Side-chain replacements in a minibinder against a putative transcriptional regulator

The surface this binder covers, on a putative transcriptional regulator from Gammaproteobacteria, runs from strands bearing aliphatic, aromatic and acidic side chains across to helices and loops where arginines lie among nonpolar and polar residues.

Target sequence: MYHYIESGLNTIWLANGFHQTEIEGESYVSIEDIAGLHGSIARALVACERPLQADEIRFLRVEMNMSQKALAELLGVDVQTVARWEKAQSSLPRMTDVMLRMLYLESVNESSRVGACLRMLAQAGVASSMEKLVFEERNHAWRRSS

Starting binder, 71 residues: MEYVVPVNDEDLGNILIYRDGDRVRVIWEGYDVAIIKDGEVILFNKKDVNDDDLIEKLLEIAKKVIKKFLK

This is the structural model for those sequences.
Amino acid sequence: MYHYIESGLNTIWLANGFHQTEIEGESYVSIEDIAGLHGSIARALVACERPLQADEIRFLRVEMNMSQKALAELLGVDVQTVARWEKAQSSLPRMTDVMLRMLYLESVNESSRVGACLRMLAQAGVASSMEKLVFEERNHAWRRSS
Amino acid sequence: MEYVVPVNDEDLGNILIYRDGDRVRVIWEGYDVAIIKDGEVILFNKKDVNDDDLIEKLLEIAKKVIKKFLK
Repeated sequence: MYHYIESGLNTIWLANGFHQTEIEGESYVSIEDIAGLHGSIARALVACERPLQADEIRFLRVEMNMSQKALAELLGVDVQTVARWEKAQSSLPRMTDVMLRMLYLESVNESSRVGACLRMLAQAGVASSMEKLVFEERNHAWRRSS
Repeated sequence: MEYVVPVNDEDLGNILIYRDGDRVRVIWEGYDVAIIKDGEVILFNKKDVNDDDLIEKLLEIAKKVIKKFLK
């Protein structure tokens, strides 16, 4: 498996769809359809039955093509508040967690139910931050396999 | 089929350069740094990545990656 830390997330593992190459003595990795992979990662994150972690907040913001300032303005907070969330220097409020998931799903034209998301997070326990998320490419599509 | 190249540089850390539609995205340590479209560079999040020498090095790497893998 490939540990895809270049995503900015240390929990992402690829079962396939990666290739080692070497050009002029330097080692490179190529990954199939990274935009599709990032879409699959983001969907797995917003479906997680636990609070979003700091690096996951940043990943979703970047996937939505938003600066920290743009996100802060949208949520009605100071930009330093977003920066602190993304550095794990303050906890993400539950309502903001829900809003981030909804914003992402809206950005990809998918619907979600606010009440269902809120109930899920209200019932969530503390999840391990070291849990692996494994992704597999098959038939030109990325899917989470575990 | 377009290949996307993650780059791990010993001095710079985790660099991700990939094509997203008509744009090439440059991401450093999970932060969006730049978008490259038709040879034009649009910088992002300069307050979070406030190091002109770092940004210049990232863009130089991105141009090499575009030449070899994404064009």

All structures and outcomes here are computed predictions, not measurements, and real binding may differ. Each trial makes one or more replacements in the template, the best binder so far, and is judged against it.

1. L16F puts an aromatic ring on the binder's second strand, where Leu16 rests against target Tyr4. The variant's predicted interaction loses strength against the template. No reliable pose emerges, so contacts cannot explain the loss.

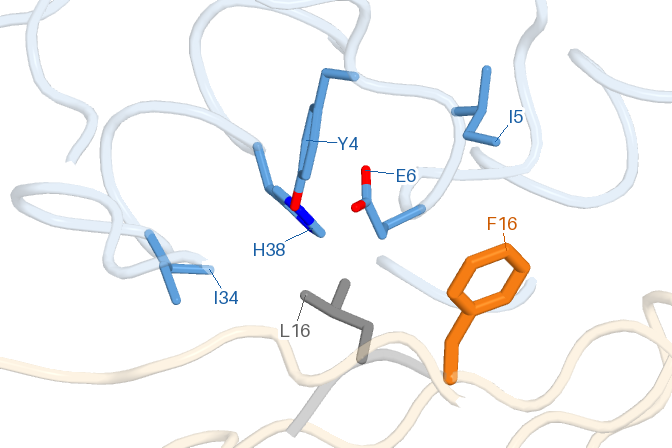
L16F beside target Tyr4, Glu6, Ile34 and His38, with the old side chain gray, the new one orange and target residues blue. Dashes in these pictures mark polar contacts in a single prediction; the discussion ignores those that don't recur across predictions.

2. D32L replaces a fourth-strand aspartate that forms a salt bridge with target Arg61 and touches Val62. The replacement is predicted to favor binding and is carried forward. Leucine gives up the bridge but stays against Val62, while binder Tyr18 gains a hydrogen bond to target His38 and, along with binder Asp20, meets target Ala35. A nonpolar neighbor probably suits the valine better than a carboxylate does.

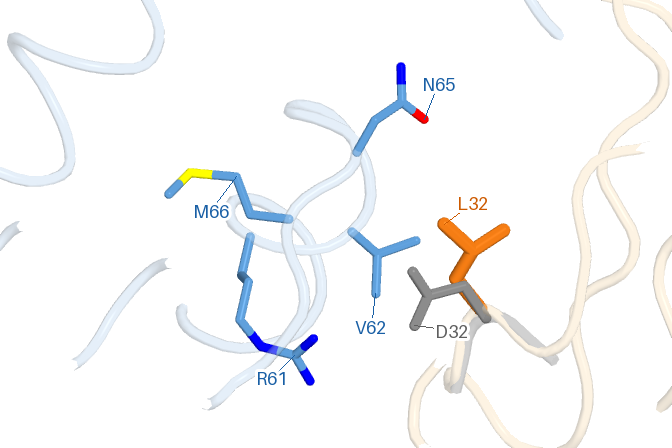
D32L with target Arg61, Val62, Asn65 and Met66.

3. V7I enlarges a loop residue lying against target Tyr28. It seems to leave predicted affinity intact, and the template stands. Isoleucine meets the same ring, so its extra carbon apparently adds little.

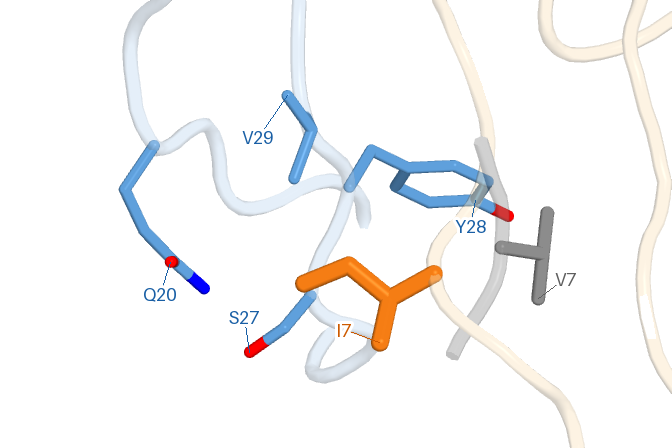
V7I near target Ser27, Tyr28 and Val29.

4. K47E reverses the charge of a loop residue that grazes target Val79 and Gln80. The modelled interaction gains strength, and this variant becomes the template. Glu47 only brushes target Lys69. A better charge match with that region is plausible, but the contacts are too faint to establish it.

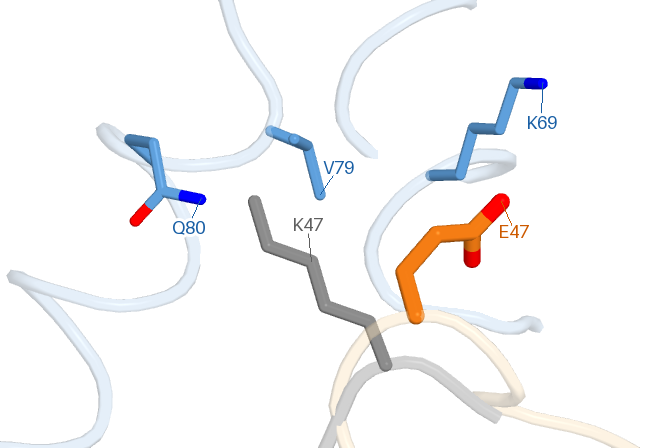
K47E with target Lys69, Val79 and Gln80.

5. L32A shortens the leucine that covers target Val62. Applied to the template, it is expected to disfavor binding. Alanine still reaches Val62, but its methyl group presumably buries less of that surface.

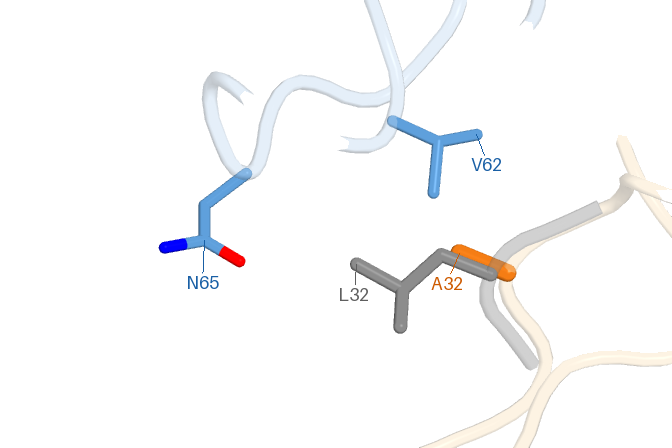
L32A beside target Val62 and Asn65.

6. Y31Q exchanges a fourth-strand ring, which leans on target Arg58, for an amide. Computed affinity appears unchanged, and the template keeps tyrosine. Glutamine hydrogen-bonds to target Arg61 instead, perhaps making up for the lost ring contact.

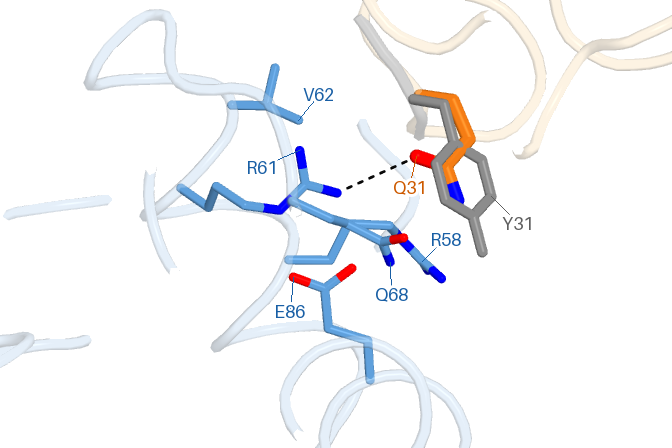
Y31Q among target Arg58, Arg61 and Glu86.

7. L16E/Y31E places acids where Leu16 touches target Tyr4 and Glu6 and where Tyr31 meets target Arg58. The predicted interaction is weaker than the template's. Glu16 hydrogen-bonds to Tyr4 but remains against Glu6, and Glu31 pairs with target Arg61 but sits close to target Glu86. Charge repulsion at either site could outweigh the new bonds, though neither replacement is tested alone.

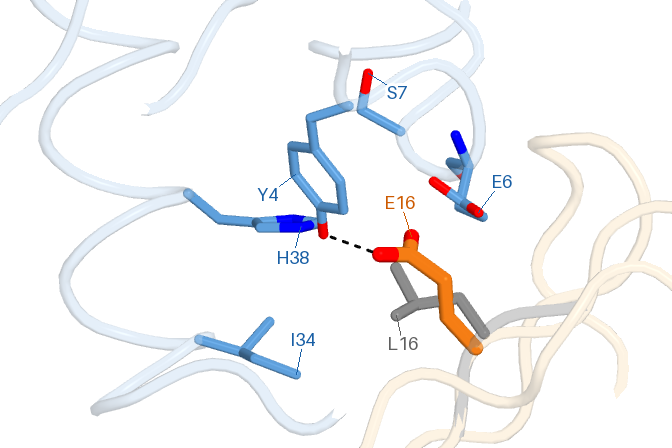
L16E with target Tyr4, Glu6, Ile34 and His38.

8. L32F puts a larger, aromatic side chain in place of the leucine on target Val62. In the prediction, this disfavors binding. The ring touches both Val62 and target Asn65, and binder Glu47 gains a hydrogen bond to target Ser67. The added contacts do not explain the loss, but with alanine and aspartate also behind leucine, the site seems to prefer a medium-sized aliphatic group.

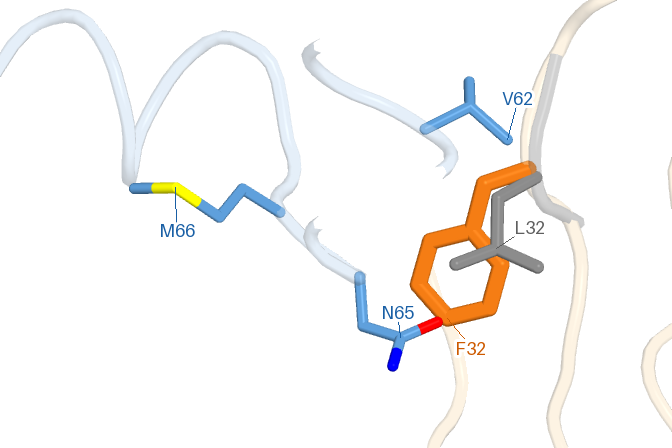
L32F against target Val62, Asn65 and Met66.

9. Y18T removes a second-strand tyrosine that nestles against target Ile34, Ala35 and His38 and hydrogen-bonds to the histidine. It seems to diminish predicted affinity greatly. The variant cannot be placed on the target with confidence, but threonine is probably too short to supply either the ring's coverage or its hydrogen bond.

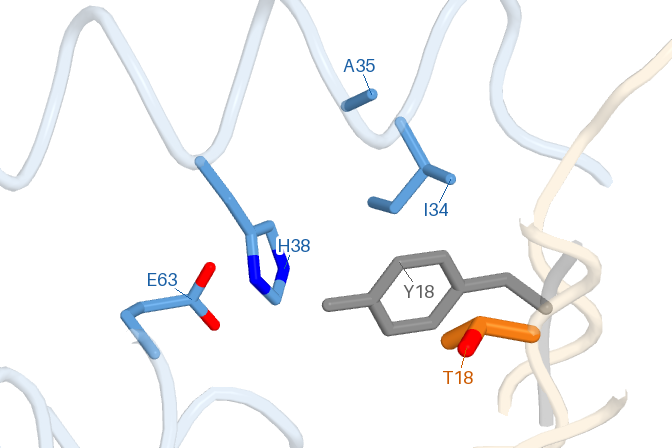
Y18T with target Ile34, Ala35, His38 and Glu63.

10. G30K adds a long, charged side chain at a loop glycine that skims target Ser7, Gly8, Arg58 and Val62. The modelled interaction loses a great deal of strength. Lysine presses against Gly8 and Arg58, while binder Asn14 and Leu16 part from target Ile5 and Glu6, respectively. Crowding likely shifts the binder, and a positive charge beside arginine may add to the cost.

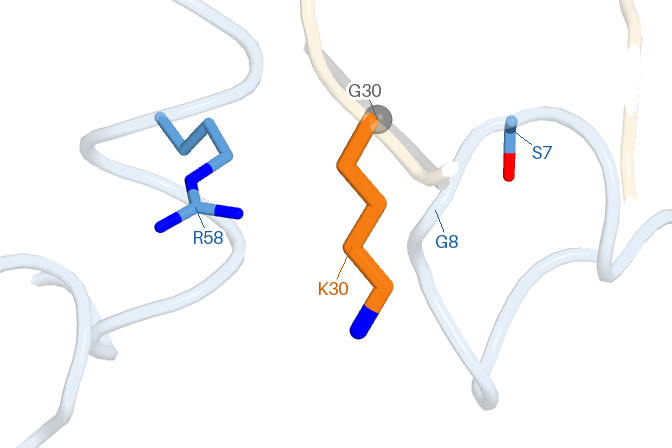
G30K beside target Ser7, Gly8 and Arg58.

11. V7A trims the loop valine that contacts target Tyr28. It is predicted to favor binding and joins the template. Alanine has no lasting target contact. Binder Pro6 moves from target Glu6 and Val29 onto Tyr28, and binder Leu16 takes over from Val4 against target Ile34. Since isoleucine is neutral here, the benefit may come from a small residue letting its neighbors settle differently.

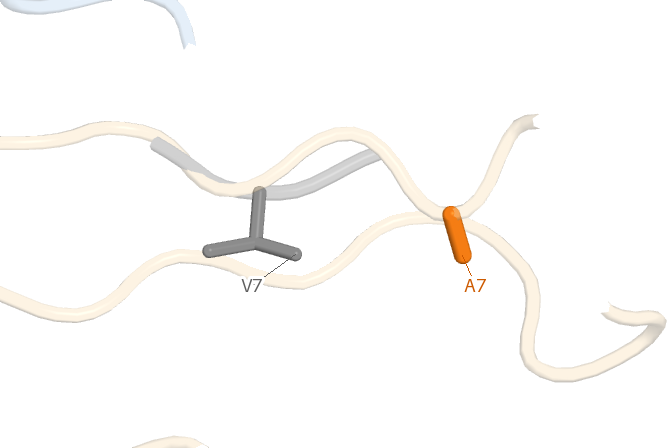
V7A with the old binder laid onto the new pose and no target residue near enough to draw.

12. D48S removes a loop carboxylate that forms a salt bridge with target Arg61 and a hydrogen bond with target Gln68. Expected affinity falls. Serine keeps a bond to Gln68, but the bridge disappears, as does the hydrogen bond from binder Asn45 to Arg61. The arginine seems to want an acidic partner in this loop.

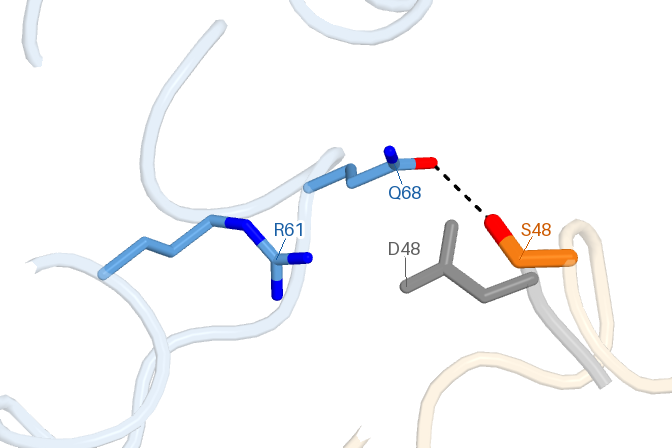
D48S with target Arg61 and Gln68.

13. F69V shrinks a residue of the binder's helix that sits on target Ile23. The computed interaction keeps the strength of the template, which stays as it is. Valine still meets Ile23, suggesting that this contact needs no ring.

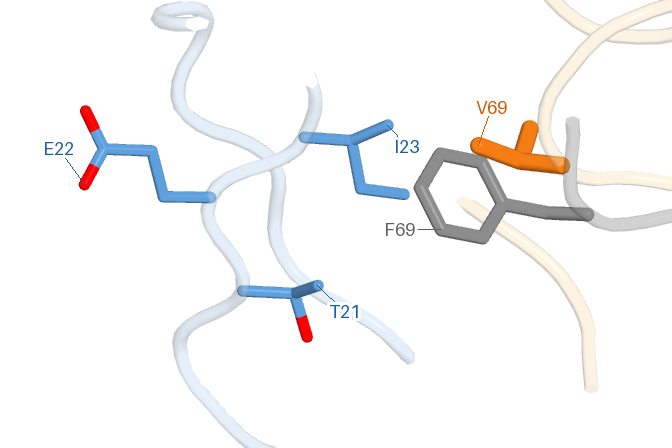
F69V near target Thr21, Glu22 and Ile23.

14. G30Q/K64R replaces both the glycine skirting target Ser7, Gly8, Arg58 and Val62 and a helix lysine that touches target Ile23 and pairs with Glu24. Together they are predicted to disfavor binding strongly. Gln30 lies against Gly8 and Arg58 and hydrogen-bonds to the backbone of target Asp55, while Arg64 pairs with target Glu26. Binder Asn14 loses target Ile5, and binder Leu32 loses Val62. The resemblance to G30K suggests crowding at position 30, although K64R may contribute.

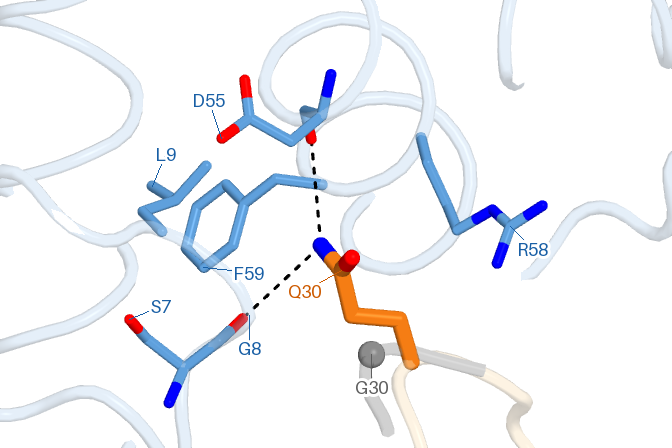
G30Q among target Ser7, Gly8, Asp55 and Arg58.

15. D20W puts a bulky ring on the second strand, where aspartate touches target Ala35. It seems to leave modelled affinity intact and is not kept. Tryptophan lies against target Asn65 instead, and contacts gained and lost elsewhere may roughly cancel.

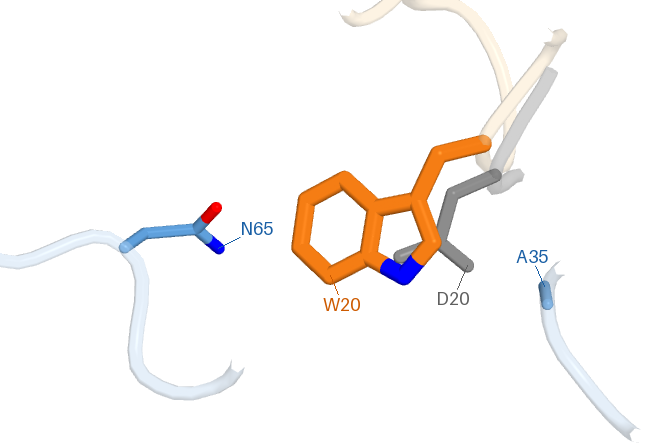
D20W with target Ala35 and Asn65.

16. K46D/F69I changes a loop lysine with no stable target contact and the phenylalanine on target Ile23. The predicted interaction gains strength over the template, and both replacements are carried forward. Asp46 forms a salt bridge with target Arg61 and a hydrogen bond to the backbone of target Gln68. Ile69 touches Ile23 and target Tyr28, and binder Tyr3 gains a main-chain hydrogen bond with target Ile31. The new charge pairing is a plausible cause, but neither replacement is isolated.

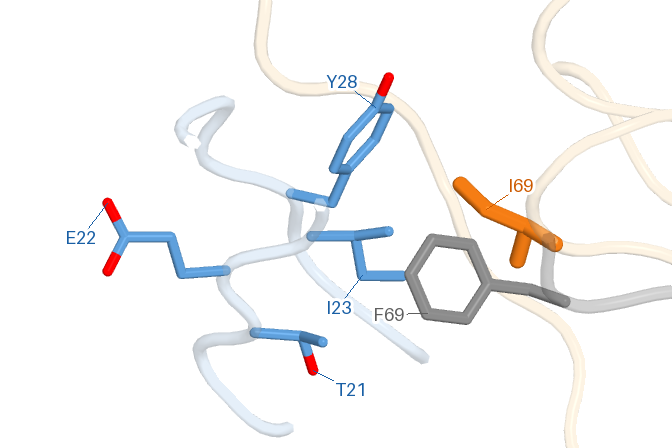
F69I beside target Ile23 and Tyr28.

17. K64F replaces the helix lysine, which now pairs with target Glu26. Applied to the template, it is binding-neutral in the prediction and is not adopted. Phenylalanine rests against target Glu24, and the main-chain bond between binder Tyr3 and target Ile31 gives way to a simple contact. The salt bridge may be worth little, or the new packing may offset its loss.

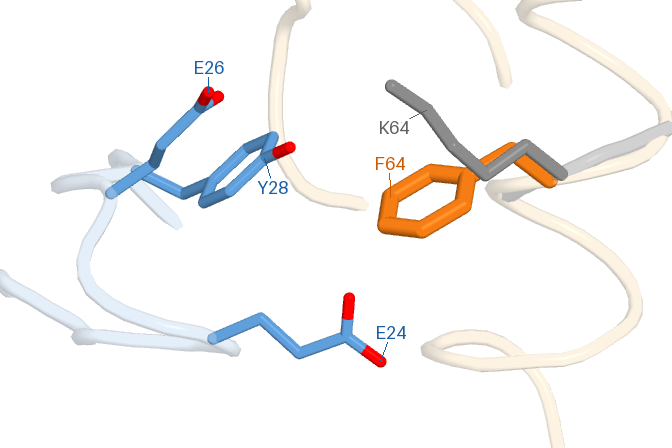
K64F with target Glu24, Glu26 and Tyr28.

The best design overall comes from trial 16. It carries V7A/D32L/K46D/K47E/F69I and is predicted to bind far better than the starting binder, with a confidently modelled interface.

Final binder: MEYVVPANDEDLGNILIYRDGDRVRVIWEGYLVAIIKDGEVILFNDEDVNDDDLIEKLLEIAKKVIKKILK

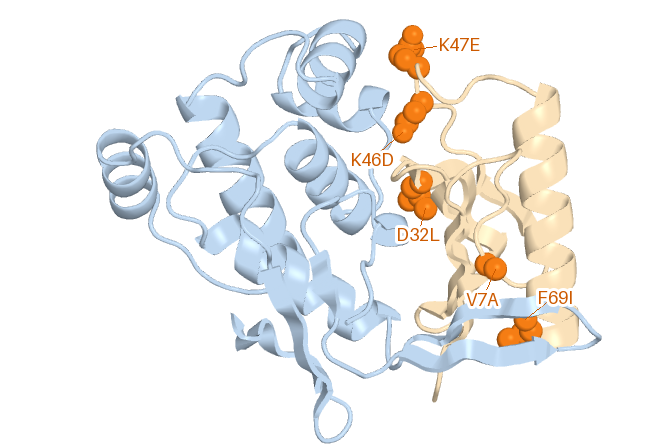
The whole final complex, with the target pale blue, the binder pale orange and side chains that differ from the start as orange spheres.

The predictions favor a binder that keeps Tyr18 against target Ile34, Ala35 and His38, and Gly30 where its loop passes target Gly8 and Arg58. Variants that alter either suffer the largest predicted losses. Over target Val62, binder position 32 does best with leucine, and leucine also remains the preferred residue at binder position 16. In the final model, the main chain of binder Tyr3 and Val5 pairs with the target strand at Ile31 and Val29, with a small alanine favored just beyond, at position 7.

They also favor an acidic binder loop at positions 46 to 48, where Asp46 finally pairs with target Arg61, Glu47 hydrogen-bonds to target Gln80 and Asp48 pairs with target Lys87. Binder position 69 accepts several nonpolar side chains against target Ile23, and positions 20, 31 and 64 each tolerate a quite different residue. The changes to avoid in the binder, on these predictions, are a long side chain at 30, a short one at 18, alanine, aspartate or phenylalanine at 32, phenylalanine at 16, glutamates at 16 and 31 together, and loss of the charge at 48.